Variants of a minibinder against a Burkholderia bacteriophage protein

The target is a bacteriophage protein from Burkholderia: MLNPHVTERAAEFWSDRQQREYDDAAEAEEAAFLRASEEVEFDDVIEAIYDLPESFRNRVFTAYLDKSDRKHFVYLLELLFDDAFAAAAEGIAKRKGY

We start from this minibinder: MTPLERRTYREILAAVRRVLSGEISPVEFIAEFGRIRRRFQRLNTSADSGRSIRIIFRLFRAAAREALAEQ

Modelled complex:
């Protein structure tokens, strides 16, 4: 490292290139997910629910038994469906090579 | 909202009311929700399966808000 200005400019160029590659990969991943999400079947969602961690299903069940906070139970139920749908779509994207 | 979507909303709302009242369990609700969704998909010829599920989730969120406001 004989010239800090040259080294700093090279580092900036490398960082800008790495940022562009990161943004491109993230955009491709989102596009793959969106395409796969059009193909999700109901059975995929149900299967994904049963594959979720036991601790998460226990949280939903515990929230249901605690009748003092119905809003929290509904929130966890919505999260359960959202996570299951996302897992199903990700599985399709990987299988199809999106 | 189409007539099919309105009918489906009412079915979801009824199921949400039953699970919140304790008449059915969360497992029973998920099964009933699945039956409602399959009927919607069968009758909604204008959307693919993924889009039909997204419509159903939108209707569920709206129905859940209505049912919670009744609490």
């Amino acid at each position: 490292m004989l010239n800090p200005h040259v080294t700093e400019r090279a580092a900036e160029f490398w960082s800008d290139r790495q940022q562009r590659e990161y943004d491109d990969a993230a955009e491709a991943e989102e596009a793959a997910f969106l395409r796969a999400s059009e193909e999700v079947e109901f059975d995929d969602v149900i299967e994904a629910i049963y594959d979720l961690p036991e601790s998460f299903r226990n949280r939903v069940f515990t929230a249901y038994l605690d009748k003092s906070d119905r809003k929290h139970f509904v929130y966890l139920l919505e999260l359960l469906f959202d996570d299951a749908f996302a897992a199903a779509a990700e599985g399709i994207a990987k299988r199809k090579g999106y | 909202m189409t007539p099919l979507e309105r009918r489906t909303y009412r079915e979801i709302l009824a199921a949400v009311r039953r699970v919140l009242s304790g008449e059915i369990s969360p497992v029973e609700f998920i099964a009933e929700f699945g039956r409602i969704r399959r009927r919607f998909q069968r009758l909604n010829t204008s959307a693919d399966s993924g889009r039909s599920i997204r419509i159903i989730f939108r209707l569920f969120r709206a129905a859940a808000r209505e049912a919670l406001a009744e609490q």

Every structure and every effect on binding that follows is computed rather than measured.

1. Our first trial is Arg51Asn/Leu68Lys, both in the binder's third helix. Arg51 has no steady partner, while Leu68 rests against target Arg70, Lys71 and Val74. Predicted affinity is compromised, and the starting design remains the incumbent, our best so far. The model cannot place the mutant reliably. A lysine beside two positive target residues may be repelled, but we cannot separate the two mutations.

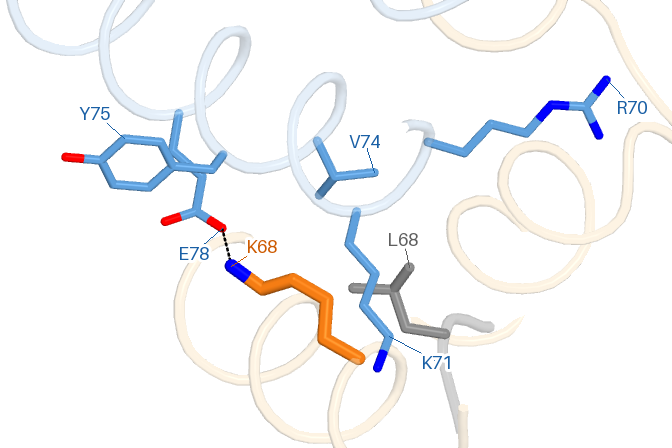
Leu68Lys near target Arg70, Lys71 and Val74, with the old side chain gray, the new one orange and target residues blue. The close-ups each come from a single predicted structure, whose polar contacts are dashed; the text follows the consensus of the predictions, so the two can differ.

2. Next comes Leu20Glu/Phe57Ser. Leu20, in the first helix, touches target Arg70 and Phe73, with a backbone hydrogen bond to the arginine; Phe57, in the third, meets target Phe81 and Phe85. This mutant should bind less avidly than the incumbent. No dependable complex emerges, plausibly because polar groups now face aromatic rings at two sites.

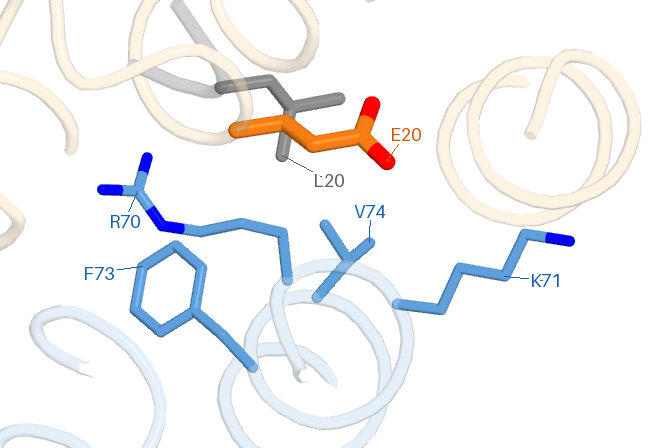
Leu20Glu beside target Arg70 and Phe73.

3. Now take Phe60His/Gln71Leu. Phe60, in the third helix, lies against target Leu77, Glu78 and Phe81, and the terminal Gln71 grazes target Arg70. The model expects binding to fall. The docking is uncertain, but the smaller, more polar histidine may cover that largely hydrophobic patch poorly.

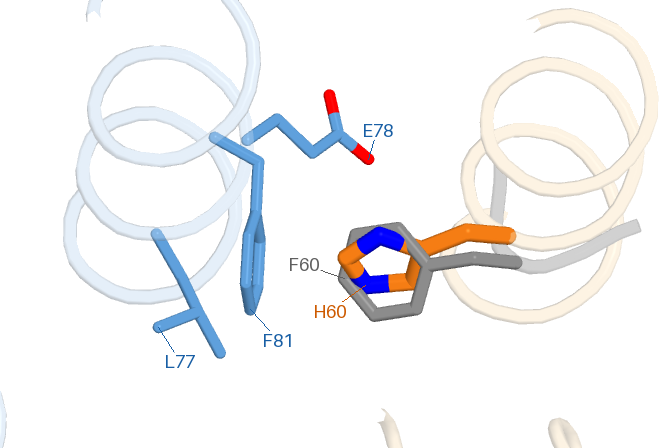
Phe60His beside target Leu77, Glu78 and Phe81.

4. Arg61Ala replaces a third-helix residue that forms a salt bridge with target Asp82. Modelled binding remains comparable, and we keep the incumbent. Alanine only brushes target Glu78, so the bridge appears dispensable here.

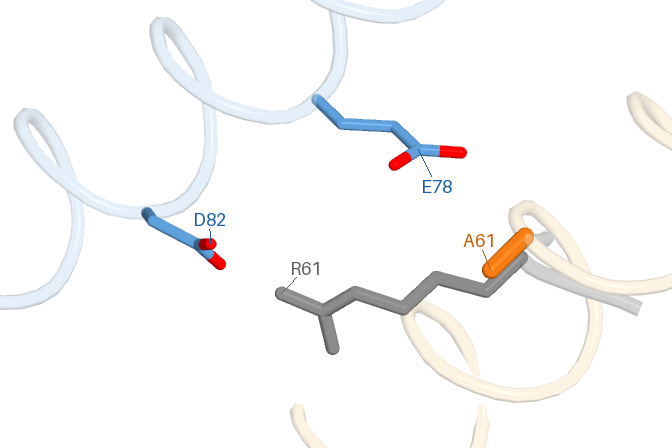
Arg61Ala with target Glu78 and Asp82.

5. Asp48Ser lies in the loop before the third helix, where the aspartate sits near target Glu38, also negative. With this mutation, binding is predicted to go up sharply, giving us a new incumbent. Serine hydrogen-bonds to both the side chain and backbone of Glu38, and binder Gly50 gains a backbone bond to target Val40. Trading repulsion for hydrogen bonds probably lets the loop settle.

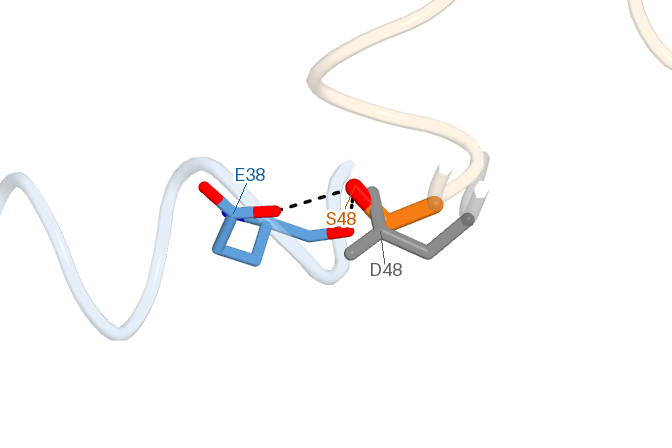
Asp48Ser beside target Glu38.

6. Ile53Val alters a third-helix residue nestled among target Val40, Glu41, Phe42 and Phe85. Computed affinity is compromised. Valine loses touch with Val40, suggesting that isoleucine's extra carbon matters more than the contacts gained elsewhere, such as those with target Phe61.

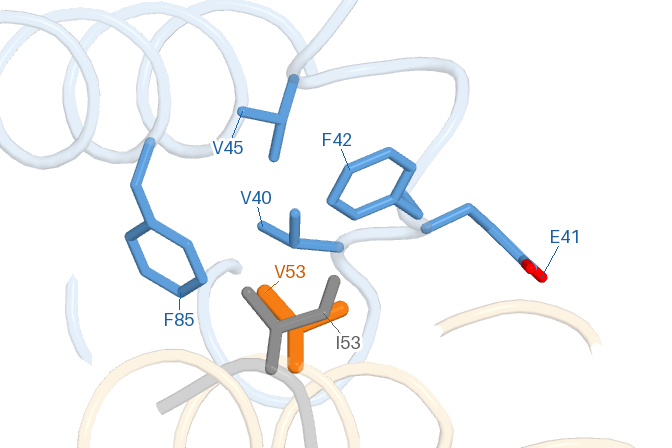
Ile53Val among target Val40, Glu41, Phe42 and Phe85.

7. In Ser48Lys/Phe57Asn, the serine starts out bonded to target Glu38, and the phenylalanine against target Phe81 and Phe85. The mutant is expected to bind less avidly than the incumbent. Lys48 forms a salt bridge with Glu38 in place of serine's hydrogen bonds, while Asn57 merely skims target Asp82. The bridge apparently cannot repay the lost bonds and aromatic contact.

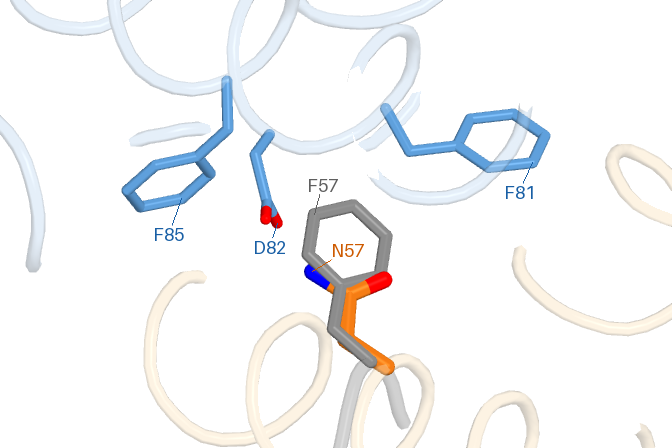
Phe57Asn with target Phe81, Asp82 and Phe85.

8. Consider Arg51Asn/Arg61His. In this incumbent, Arg51 pairs with target Glu38, while Arg61 pairs with target Asp82 and touches target Glu78. The model expects binding to fall. Asn51 has no steady contact, and His61 hydrogen-bonds to Glu78. Losing both salt bridges together may be the cost, though neither mutation is isolated.

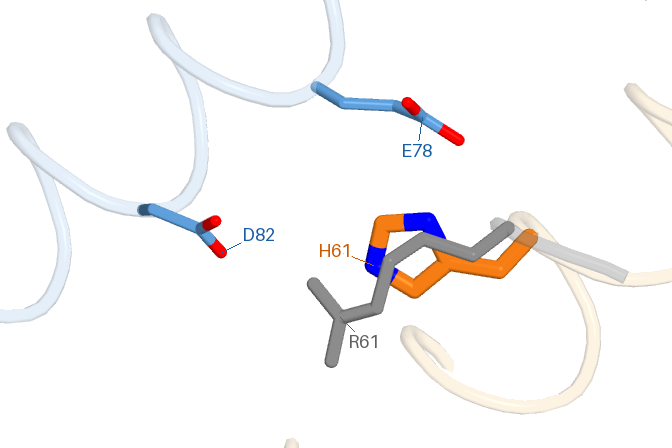
Arg61His with target Glu78 and Asp82.

9. Arg54His/Leu68Phe changes two third-helix residues: Arg54 leans on target Phe85, and Leu68 on target Arg70, Lys71 and Val74. Predicted binding deteriorates greatly. With no trustworthy pose, we can only suspect that a rigid ring fits poorly at 68, or that histidine lacks arginine's reach.

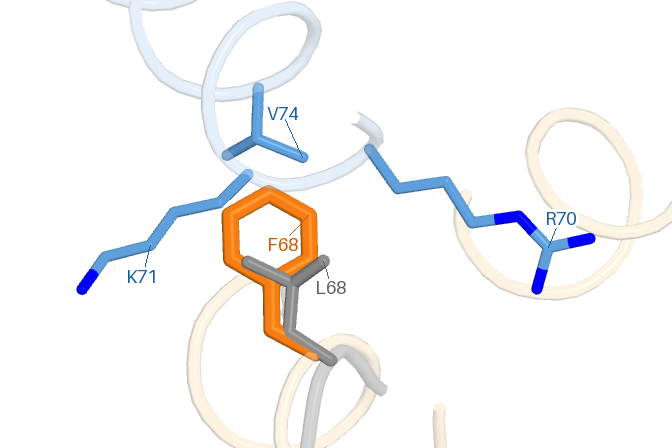
Leu68Phe laid onto the earlier design's pose, with target Arg70, Lys71 and Val74.

10. Arg51Lys returns to the arginine paired with target Glu38. Binding is predicted to stay flat, and the incumbent stands. Lysine hardly reaches Glu38, so this bridge alone seems to add little.

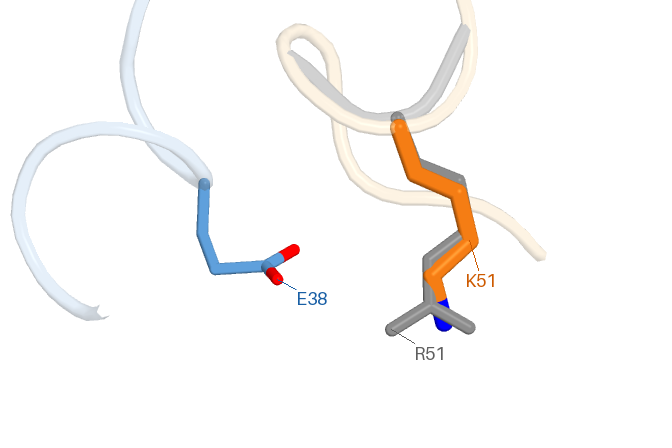
Arg51Lys beside target Glu38.

11. Phe60Leu exchanges the ring that covers target Leu77, Glu78 and Phe81. Predicted affinity is severely compromised, and the model settles on no convincing arrangement. Leucine is hydrophobic too, so, recalling the histidine, we infer that this site favors a large, nonpolar ring.

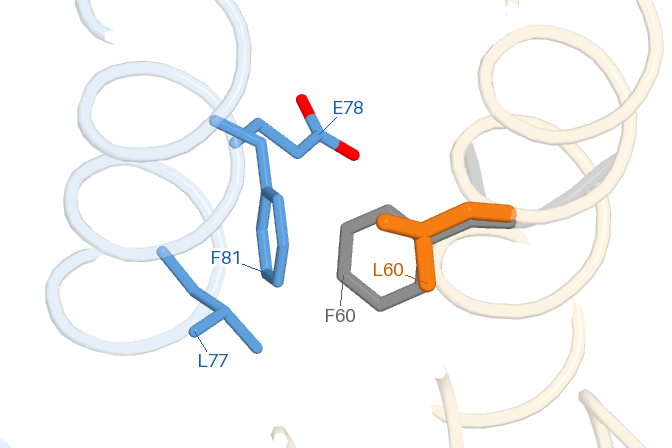
Phe60Leu with target Leu77, Glu78 and Phe81.

12. Next is Ile30Arg/Leu68Pro. Ile30, in the second helix, touches target Phe81; Leu68 meets target Arg70, Lys71 and Val74. The mutant should bind far less avidly than the incumbent. Its placement is unresolved, but a charge on a hydrophobic face and a proline in a helix are both plausible causes.

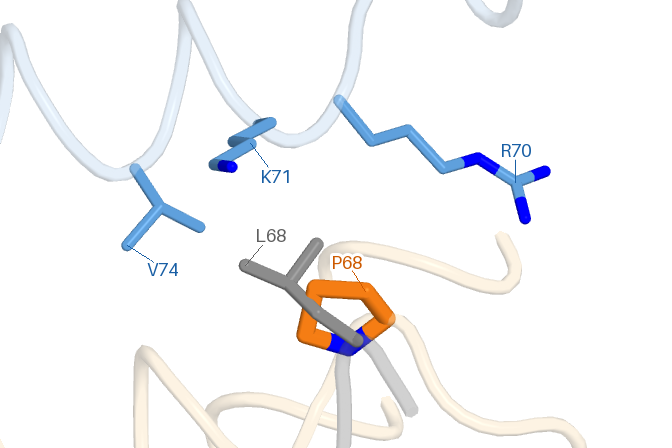
Leu68Pro laid onto the earlier design's pose, with target Arg70, Lys71 and Val74.

13. Ser49Trp/Leu68Met changes that same leucine along with a serine that begins the third helix and hydrogen-bonds to the backbone of target Glu38 and Val40. The model expects binding to fall steeply, and offers no reliable geometry. Tryptophan may be too bulky for such a close approach, though methionine could contribute.

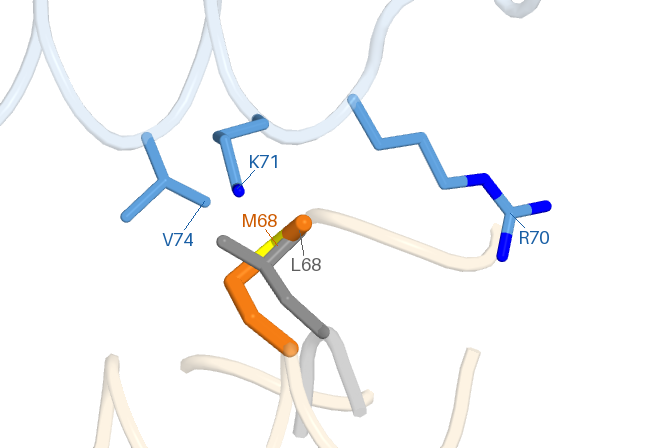
Leu68Met with target Arg70, Lys71 and Val74.

14. Val19Ala takes us to the first helix, where valine touches target Tyr64 and Phe73 and its backbone bonds to the tyrosine. Computed binding deteriorates greatly, leaving no credible pose. Alanine keeps the same backbone, so lost side-chain packing is the likelier cause.

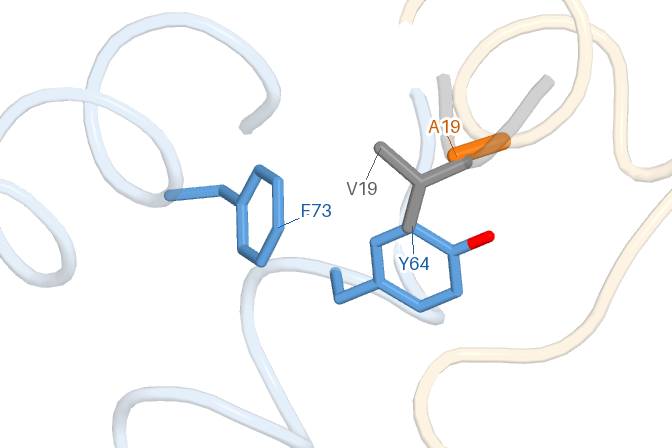
Val19Ala beside target Tyr64 and Phe73.

15. Ile56Gly changes a third-helix residue with no lasting target contact. Binding is predicted to go up substantially, and this becomes the incumbent. Glycine makes no steady contact either, and binder Val19 loses its hydrogen bond to target Tyr64. The contacts do not explain this gain.

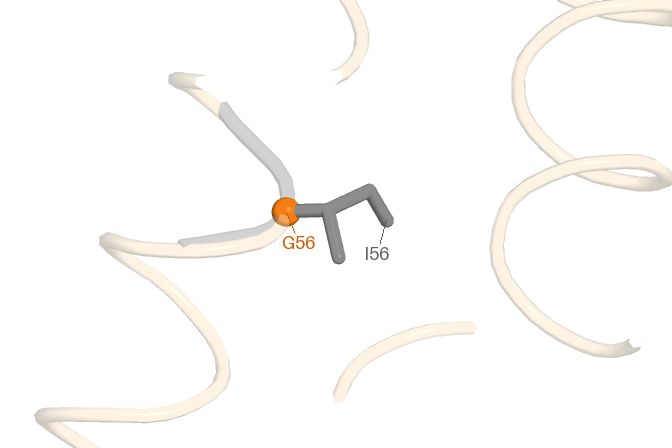
Ile56Gly, with no target residue close enough to draw.

16. In Arg38Leu/Phe57Pro, the second-helix arginine has a salt bridge to target Asp43, and Phe57 meets target Phe81 and Phe85. Modelled affinity is severely compromised. The binder shifts, with Leu38 against target Glu41 and Phe42, and Pro57 just grazing target Glu78. Proline removes the ring and may distort the helix, although the lost bridge could also matter.

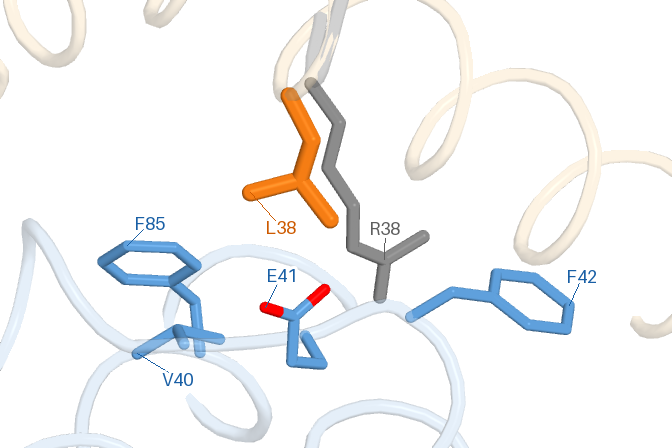
Arg38Leu, with the old binder laid onto the new pose, near target Glu41 and Phe42.

17. Ser25Asn sits in the loop after the first helix, where serine lightly touches target Tyr64. The mutant should bind about as the incumbent does, and is not carried forward. Asparagine rests against target Phe61 and Tyr64, but a polar amide may gain little from those rings.

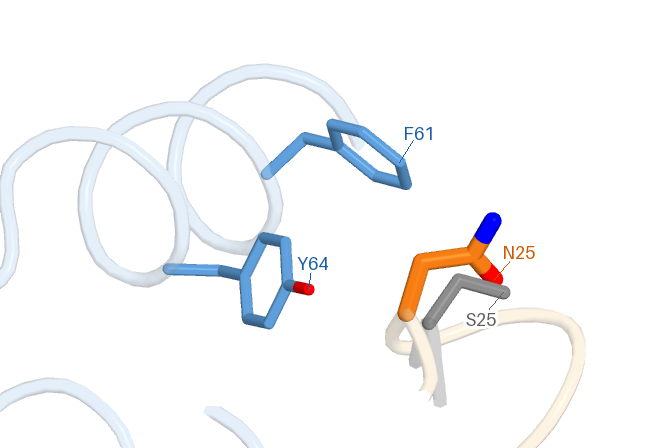
Ser25Asn with target Phe61 and Tyr64.

18. Now take Arg37Gly/Arg51Glu. Arg37, in the second helix, lies against target Phe42, and Arg51 by now only brushes target Glu38. The model expects binding to rise, and both mutations enter the incumbent. Gly37 and Glu51 scarcely touch those partners. Elsewhere, binder Val19 regains its bond to target Tyr64, binder Gln41 meets target Glu41, and binder Ile30 moves from target Phe81 to Leu77. Other contacts are lost, so better overall seating is a tentative explanation, and neither mutation gets sole credit.

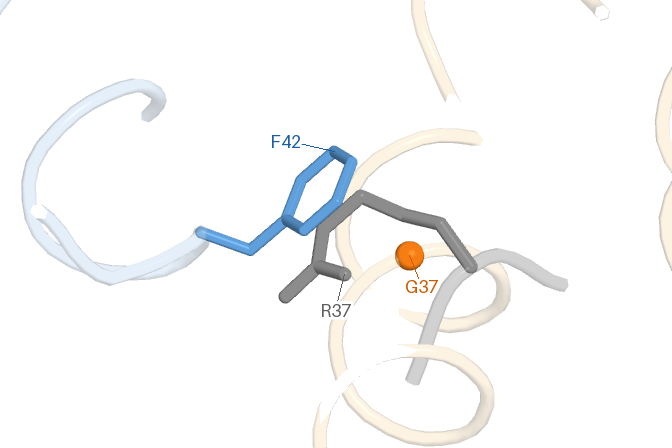
Arg37Gly beside target Phe42.

19. Pro26Tyr/Val27His changes the start of the second helix, where Pro26 touches target Phe61, Tyr64 and Phe73, and Val27 shares Phe61. Predicted binding remains comparable, so the incumbent stays. Tyr26 adds target Val60, while His27 skims target Tyr50 and Phe61. Binder Val19 and Ile24 lose their backbone bonds to Tyr64, perhaps cancelling the added contact.

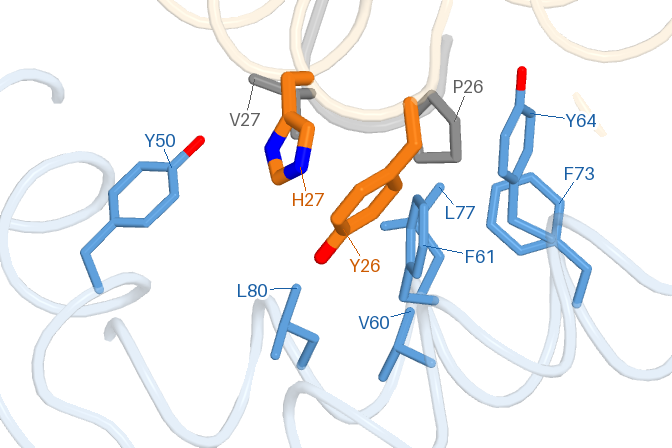
Pro26Tyr/Val27His with target Tyr50, Val60, Phe61, Tyr64 and Phe73.

The best design overall carries Arg37Gly/Asp48Ser/Arg51Glu/Ile56Gly, has a confidently modelled interface, and is predicted to bind far better than the start: MTPLERRTYREILAAVRRVLSGEISPVEFIAEFGRIGRRFQRLNTSASSGESIRIGFRLFRAAAREALAEQ

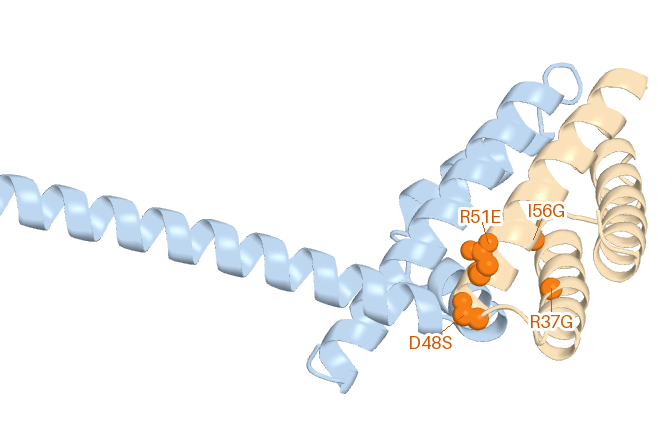
The final complex, target pale blue and binder pale orange, with side chains that differ from the start as orange spheres.

So what does this target want? The predictions favor a hydrophobic binder face: Val19 and Leu20 around target Phe73, a full-length isoleucine at 53 reaching target Val40, phenylalanines at 57 and 60 around target Phe81, and Leu68 by target Val74. Single mutations support the choices at 19, 53 and 60; the others rest on paired changes. Near target Glu38, the predictions favor small, neutral hydrogen-bonding residues, as in binder Ser48, Ser49 and Gly50. They also favor glycine at binder position 56, and Gly37 together with Glu51, for less evident reasons.

Individual salt bridges from binder positions 51 and 61 appear optional, and extra contact around 25 to 27 brings no predicted gain. On this evidence, we should avoid a negative charge at 48, and avoid shrinking the hydrophobic anchors or replacing them with polar residues or proline.